# Shaping a Minibinder Against an Archaeal DUF3227 Protein

The binder covers a largely helical surface of an archaeal DUF3227 domain-containing protein. Aliphatic side chains and a tyrosine make much of this patch hydrophobic, while polar residues and exposed backbone offer hydrogen bonds.

Target sequence: MSENEVYLTPLMKKELREIFNSILGENGAMVLTFHLRRYVGEDPIMSLIEQPHEFYRSLVKVYGSGADVMIMLLAETLSQRYGLNLDSRKFLLLMKSADPKSRENVRRIWIEAARASLQFKGGLNECGEI

The 93-residue minibinder meets this surface with β-strands and adjoining loops.

Starting sequence: SILAKKIEIEETVKLSDGKDITVEVRIFELKNGSTLVIIYAKLEGEPWQLPDVVLFNPDDKSDHVKARFYSDDGESYIEFDVDLKNEKVTILN

Co-folded model of the target and the binder:
């Protein structure tokens, strides 16, 4: 089993936090995650990774009909930041679905984003040591 | 890209009791004509309030959004007008 796959969860969380900061600003992202804790527990970003449908339902409780727009903006930001070709509507439908295959597909997207982040930023850390 | 324009507004205003309030607004104008408005408020000495979130469809967009943010004990509130056309926040009380 690859060590990189086990280690990617902290990187996924970091990158998702940065993406919400870029969309909402640091204060807006803090406010959102603070209020999401009432619905999905102490770590809403971890809920987004592991249970994206439950995260989506909780986002609807905080943002109402604006939740769909936020998810599409998340997909667009992922695509721009990591060179992923996510269709924002298709990503929204994955997030809305409680289907286990949709959950696995979203999880693969997070892994792909984290791996792209390693290649984009990993050279910084490794180059700085060499 | 679904986003046509993003507008970020921040205003800090001193209230009559000497406390500061900071209001942050994020406005996302979409290419399909919809507009998402998210309003956050921070009253000095209190935690961030629940955001006020409004989504306008293209055929029902208002030029203004009014929002209220209550003190932690719920006994007082601050009301804002967000002028989407002029990109300005005004405290109403």
């Amino acid at each position: 089993m690859s060590e990189n796959e086990v280690y990617l969860t902290p990187l996924m969380k970091k990158e998702l936090r940065e993406i919400f900061n870029s969309i909402l600003g640091e204060n807006g992202a803090m406010v959102l995650t603070f209020h999401l804790r009432r619905y999905v527990g102490e770590d809403p970003i971890m809920s987004l990774i592991e249970q994206p449908h439950e995260f989506y339902r909780s986002l609807v409780k905080v943002y109402g009909s604006g939740a769909d727009v936020m998810i599409m903006l998340l997909a667009e930001t992922l695509s721009q930041r990591y060179g992923l070709n996510l269709d924002s509507r298709k990503f929204l439908l994955l997030m809305k679905s409680a289907d286990p295959k949709s959950r696995e597909n979203v999880r693969r997207i997070w892994i792909e984003a984290a791996r792209a982040s390693l290649q984009f930023k990993g050279g910084l850390n490794e180059c700085g040591e060499i | 890209s679904i986003l046509a324009k993003k507008i970020e507004i921040e205003e800090t205003v001193k209230l009559s009791d000497g406390k500061d309030i900071t209001v942050e607004v994020r406005i996302f104008e979409l290419k399909n004509g919809s507009t998402l408005v998210i309003i956050y408020a921070k009253l000095e000495g209190e935690p961030w309030q629940l955001p006020d979130v409004v989504l306008f469809n293209p055929d029902d967009k208002s030029d203004h959004v009014k929002a209220r943010f209550y003190s932690d004990d719920g006994e007082s509130y601050i009301e804002f007008d967000v002028d989407l056309k002029n990109e300005k926040v005004t405290i109403l009380n």

All structures and outcomes are computed predictions, not experimental measurements. Each mutant is made from and compared with the working design, the best binder so far.

## 1. Positions 11 and 48

The binder changes E to Y at position 11 and W to Y at position 48. E11 has no lasting target contact, while loop residue W48 rests against target N27 and V31. The mutant is a much poorer predicted binder. Y48 only grazes target N27 and M30, the binder shifts, and its K6 and E24 lose their hydrogen bonds. The smaller ring may anchor the loop less well, though neither mutation is isolated.

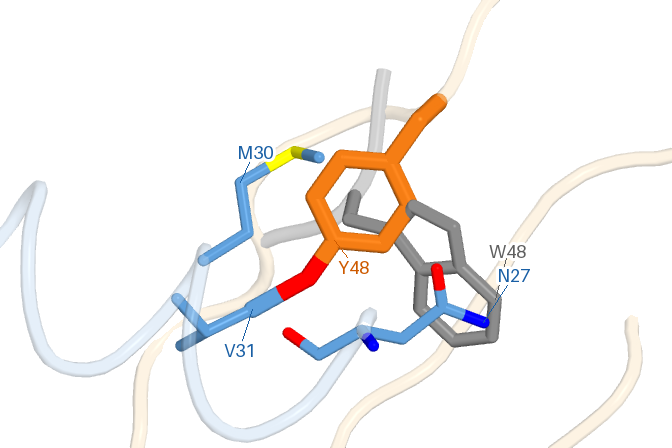
W to Y at position 48, old binder overlaid on the new pose, with the old side chain gray, the new orange, and target N27, M30 and V31 blue. Each close-up shows one of several predicted models, with close polar atoms joined by dashes; the discussion ignores those that don't recur across predictions.

## 2. Positions 26 and 28

Strand 2 receives R to L at position 26 and F to Q at position 28. R26 hydrogen-bonds to the target's L24 backbone, and F28 lies against target I23 and L73. The calculation strongly disfavors the pair. No reliable placement emerges, possibly because leucine cannot supply that bond and glutamine suits hydrophobic neighbors poorly.

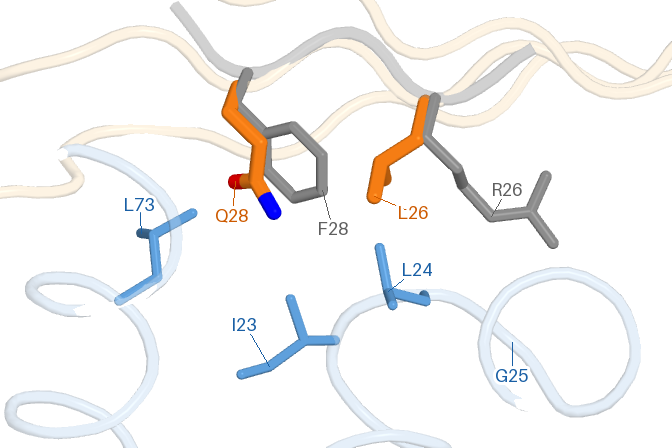
R to L at position 26 and F to Q at position 28, overlaid on the earlier pose near target I23, L24 and L73.

## 3. Positions 6 and 38

K to V at position 6 accompanies I to R at position 38. K6, on strand 1, bonds to the target backbone at S22 and I23; I38, on strand 3, touches target Y63. Binding is predicted to weaken greatly, and the binder cannot be placed with confidence. Burying a charge and removing a hydrogen-bond donor could both contribute.

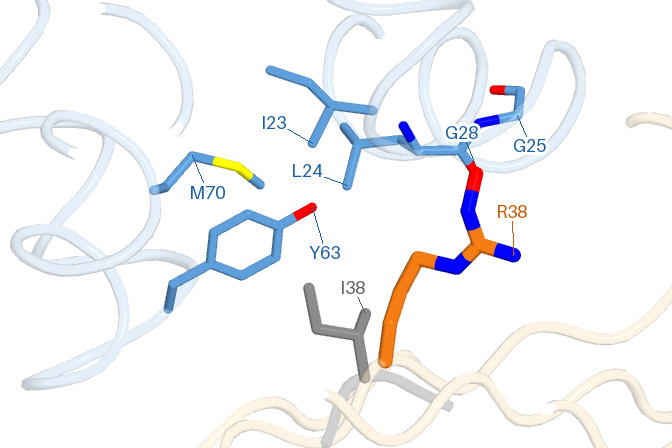
I to R at position 38, near target L24, Y63 and M70.

## 4. Positions 24 and 50

This mutant combines E to D at position 24 with L to I at position 50. E24, on strand 2, hydrogen-bonds to target N27, while loop residue L50 meets target H35 through packing and a backbone hydrogen bond. The result is a better predicted binder and becomes the working design. D24 only brushes target N27, and I50 contacts target V31 and H35, while binder P51 leaves target V31 and V62. Branched isoleucine may fit better here, but the contacts do not clearly explain the gain.

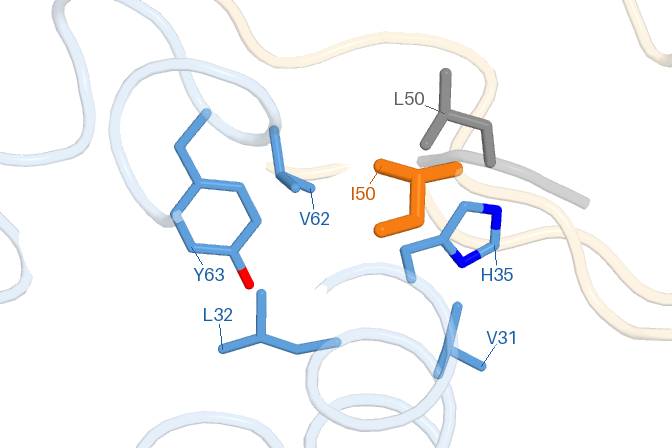
L to I at position 50, beside target V31 and H35.

## 5. Positions 48 and 50

The loop takes W to Y at position 48 and I to L at position 50. W48 covers target N27, M30 and V31, and I50 touches target V31 and H35. Together the mutations are predicted to destabilize the complex severely. Y48 reaches target M30, V31 and F34, and L50 regains its backbone bond. Since contacts persist, tryptophan's breadth or isoleucine's shape may be what matters.

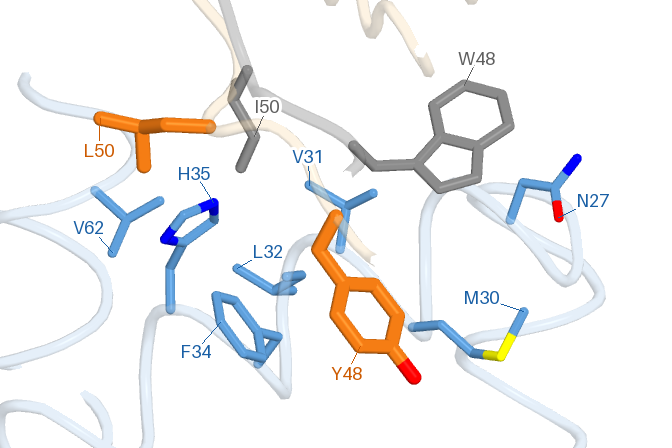
W to Y at position 48 and I to L at position 50, near target V31, F34 and H35.

## 6. Positions 28 and 38

F to H at position 28 and I to T at position 38 replace residues touching target I23 and L73, and target Y63, respectively. Predicted binding weakens sharply. H28 keeps those neighbors and bonds to the target's I23 backbone, while T38 meets target L24. The binder shifts and loses N-terminal contacts, suggesting that added polarity suits this hydrophobic center poorly.

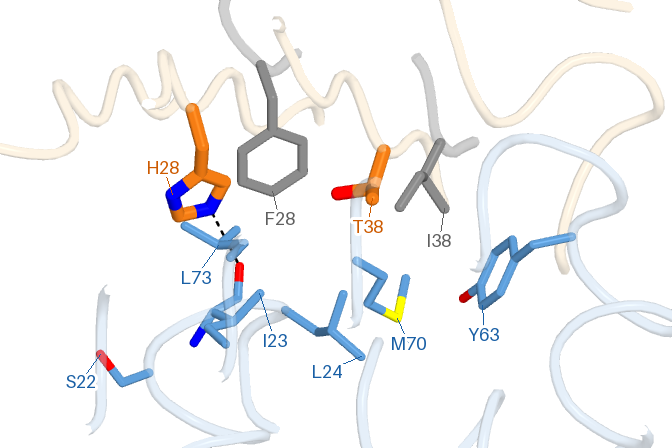
F to H at position 28 and I to T at position 38, near target I23, L24, Y63 and L73.

## 7. Positions 28 and 36

Tyrosines enter through F to Y at position 28 and L to Y at position 36. F28 contacts target I23 and L73; L36, on strand 3, contacts target V69. This mutant is heavily disfavored by the calculation. Y28 trades packing against target I23 for a bond to its backbone, Y36 adds target G66, and binder L55 loses target S65 and V69. A buried hydroxyl or crowding may be responsible.

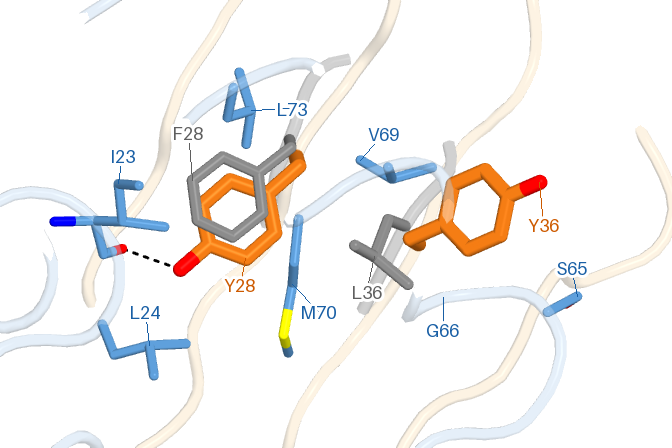
F to Y at position 28 and L to Y at position 36, near target I23, G66, V69 and L73.

## 8. Positions 28 and 55

F to E at position 28 comes with L to F at position 55. F28 adjoins target I23 and L73, and L55, on strand 4, adjoins target S65 and V69. A far poorer predicted binder results, without a dependable pose. A carboxylate among hydrophobic residues is a plausible cause, although the bulkier F55 may contribute.

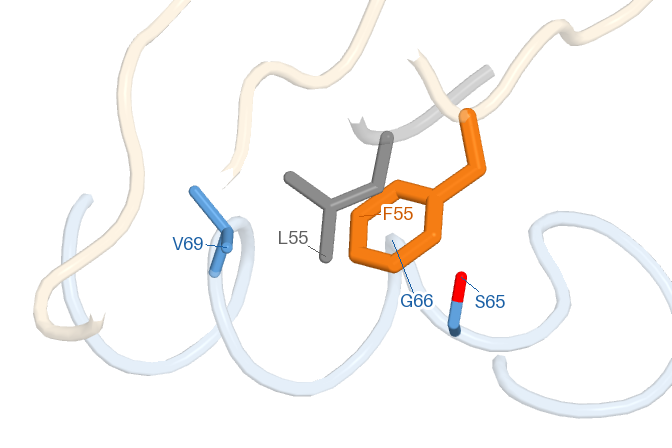
L to F at position 55, overlaid on the earlier pose near target S65, G66 and V69.

## 9. Positions 3 and 6

The mutations are L to I at position 3 and K to Q at position 6. Loop residue L3 touches target L73, and K6 bonds to the target's S22 and I23 backbone. They are predicted to weaken binding. I3 retains its contact, but Q6 merely skims target I23, so the lost hydrogen bonds seem the likelier cost.

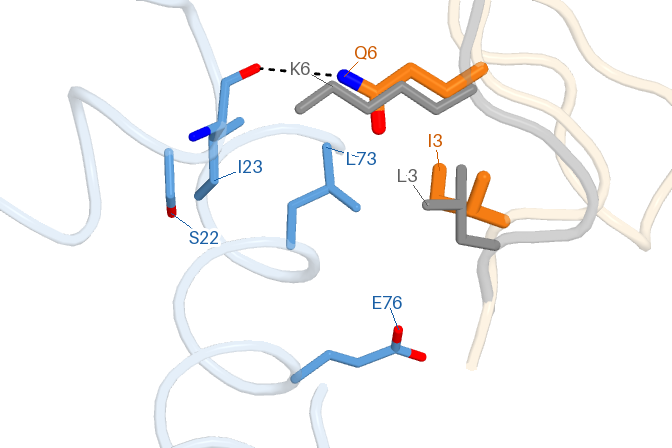
L to I at position 3 and K to Q at position 6, near target S22, I23 and L73.

## 10. Positions 1 and 53

S to T at position 1 joins V to P at position 53. S1 hydrogen-bonds to target E76, and V53, on strand 4, leans against target Y63. The complex is predicted to be much less stable. T1 loses the bond; P53 still touches target Y63, but binder Y40 no longer bonds to it. Proline, lacking an amide hydrogen, may distort the sheet.

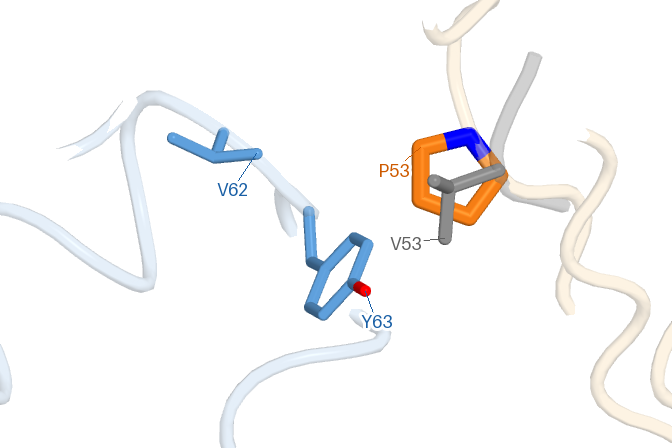
V to P at position 53, beside target V62 and Y63.

## 11. Positions 26 and 40

The sheet receives R to N at position 26 and Y to H at position 40. R26 touches target L24 and bonds to its backbone; Y40 contacts target G28 and V31 and bonds to target Y63. The mutations are predicted to strengthen binding, and both enter the working design. The new residues preserve these interactions, while binder F28, L36 and I50 gain target L24, G66 and Y63, respectively. Smaller side chains may let the sheet settle closer, despite K6 losing its bond to target S22.

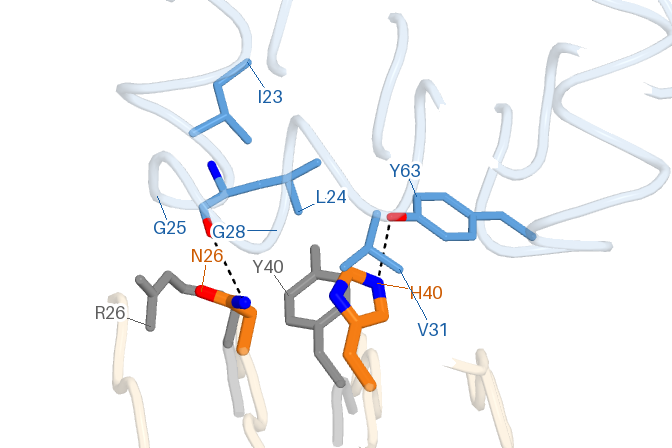
R to N at position 26 and Y to H at position 40, near target L24, G28, V31 and Y63.

## 12. Positions 6 and 53

K to Y at position 6 is paired with V to W at position 53. K6 bonds to the target's I23 backbone, and V53 touches target Y63. The calculation disfavors this mutant. W53 adds target G64, but Y6 makes no such bond and binder L55 leaves target V69. These losses probably outweigh the added packing.

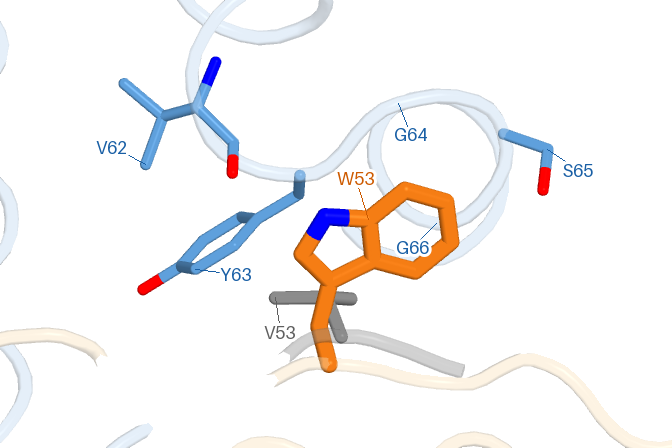
V to W at position 53, near target Y63 and G64.

## 13. Positions 28 and 53

Here F to V at position 28 accompanies V to W at position 53. F28 nestles among target I23, L24, M70 and L73, while V53 meets target Y63. The mutant is a far poorer predicted binder. W53 spreads across target Y63 to S65, but V28 reaches only target L73. The drop exceeds that of the previous W53 mutant, which points toward the missing phenyl ring.

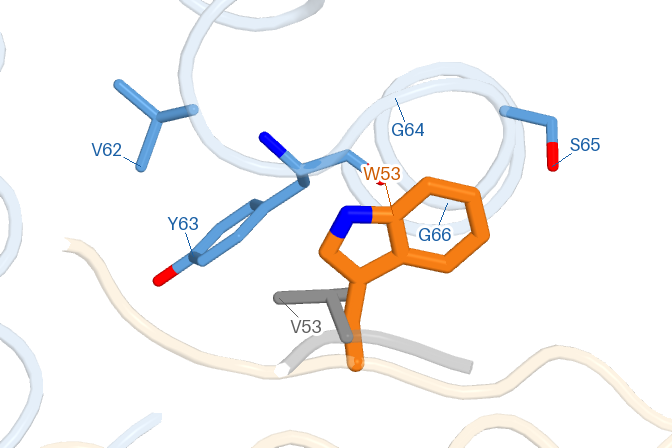
V to W at position 53, near target Y63, G64 and S65.

## 14. Positions 1 and 24

This mutant carries S to P at position 1 and D to G at position 24. S1 bonds to target E76, while D24 lightly brushes target N27 and G28. Predicted binding is essentially unchanged, and the working design stays. P1 loses the bond and G24 makes no lasting contact, but new bonds from binder K6 and E10 to target S22 and N27 may compensate.

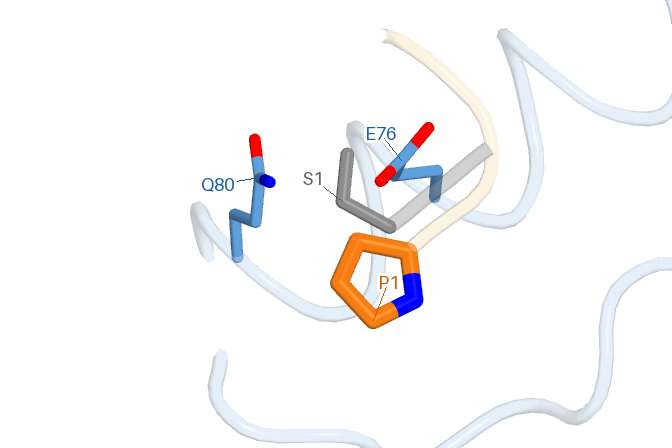
S to P at position 1, near target E76 and Q80.

## 15. Positions 49 and 50

The loop changes Q to H at position 49 and I to Q at position 50. Q49 grazes target V31 and H35, whereas I50 sits against both and target Y63. The pair is predicted to destabilize the complex. The H49 backbone bonds to target H35, and Q50 to the target's K61 backbone, apparently too little to replace isoleucine's hydrophobic packing.

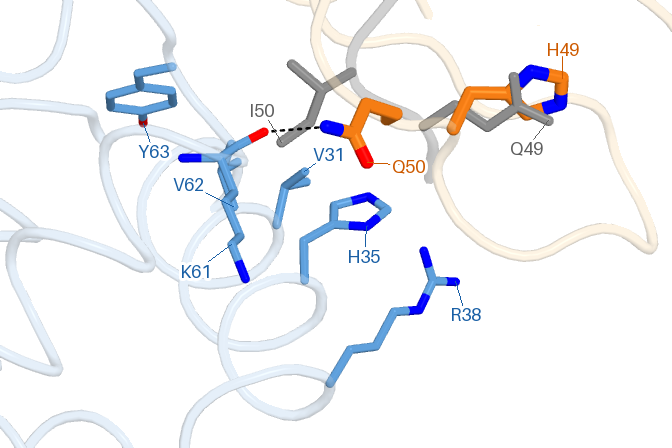
Q to H at position 49 and I to Q at position 50, near target V31, H35, K61 and Y63.

## 16. Positions 6 and 36

K to S at position 6 is combined with L to T at position 36. K6 bonds to the target's I23 backbone, and L36 covers target G66 and V69. Binding is predicted to weaken greatly. S6 loses steady contact, T36 keeps only target V69, and binder L55 withdraws from that valine. Both replacements may be too short.

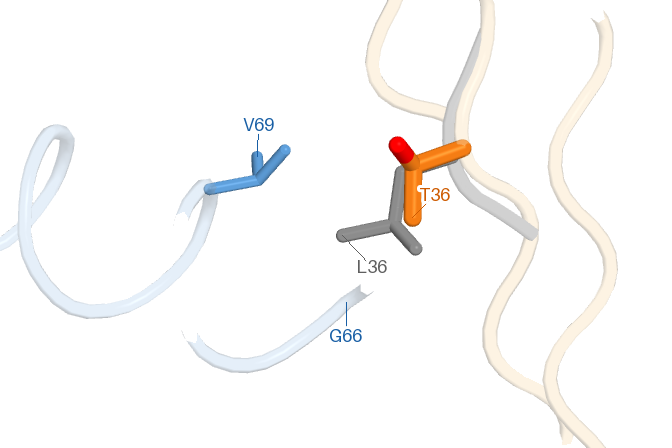
L to T at position 36, beside target G66 and V69.

## What the target asks of a binder

The best design overall is mutant 11, a far better predicted binder than the start. It carries E to D at position 24, R to N at position 26, Y to H at position 40 and L to I at position 50.

Final sequence: SILAKKIEIEETVKLSDGKDITVDVNIFELKNGSTLVIIHAKLEGEPWQIPDVVLFNPDDKSDHVKARFYSDDGESYIEFDVDLKNEKVTILN

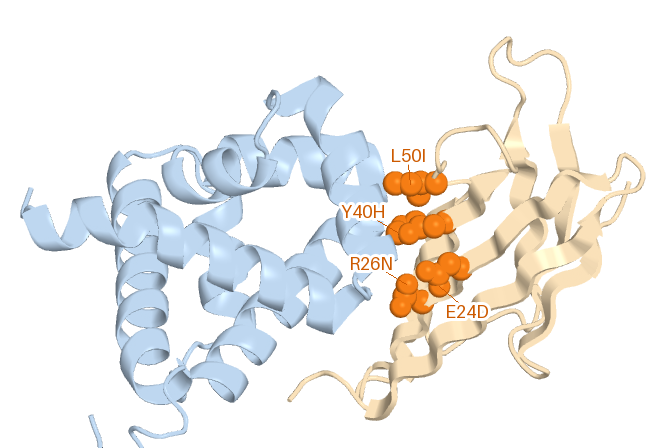
The final complex, with the target pale blue, the binder pale orange and side chains differing from the start as orange spheres.

Because mutations came in pairs, preferences at single positions remain inferences. The predictions favor a hydrophobic center: binder F28 among target I23, L24, M70 and L73, binder L36 and L55 against target V69, and binder I38 and V53 against target Y63. In the binder's loop, they favor broad W48 and branched I50 near target V31 and H35.

Polar contacts are favored where the binder's long K6 and compact N26 reach the target backbone, and where its H40 meets target Y63. Binder positions 1 and 24 appear more tolerant. The predictions argue against polar or charged substitutions in the center, a smaller residue at position 28 or 48, replacing K6, and proline in strand 4. New hydrogen bonds seldom appear to repay lost hydrophobic packing on this surface.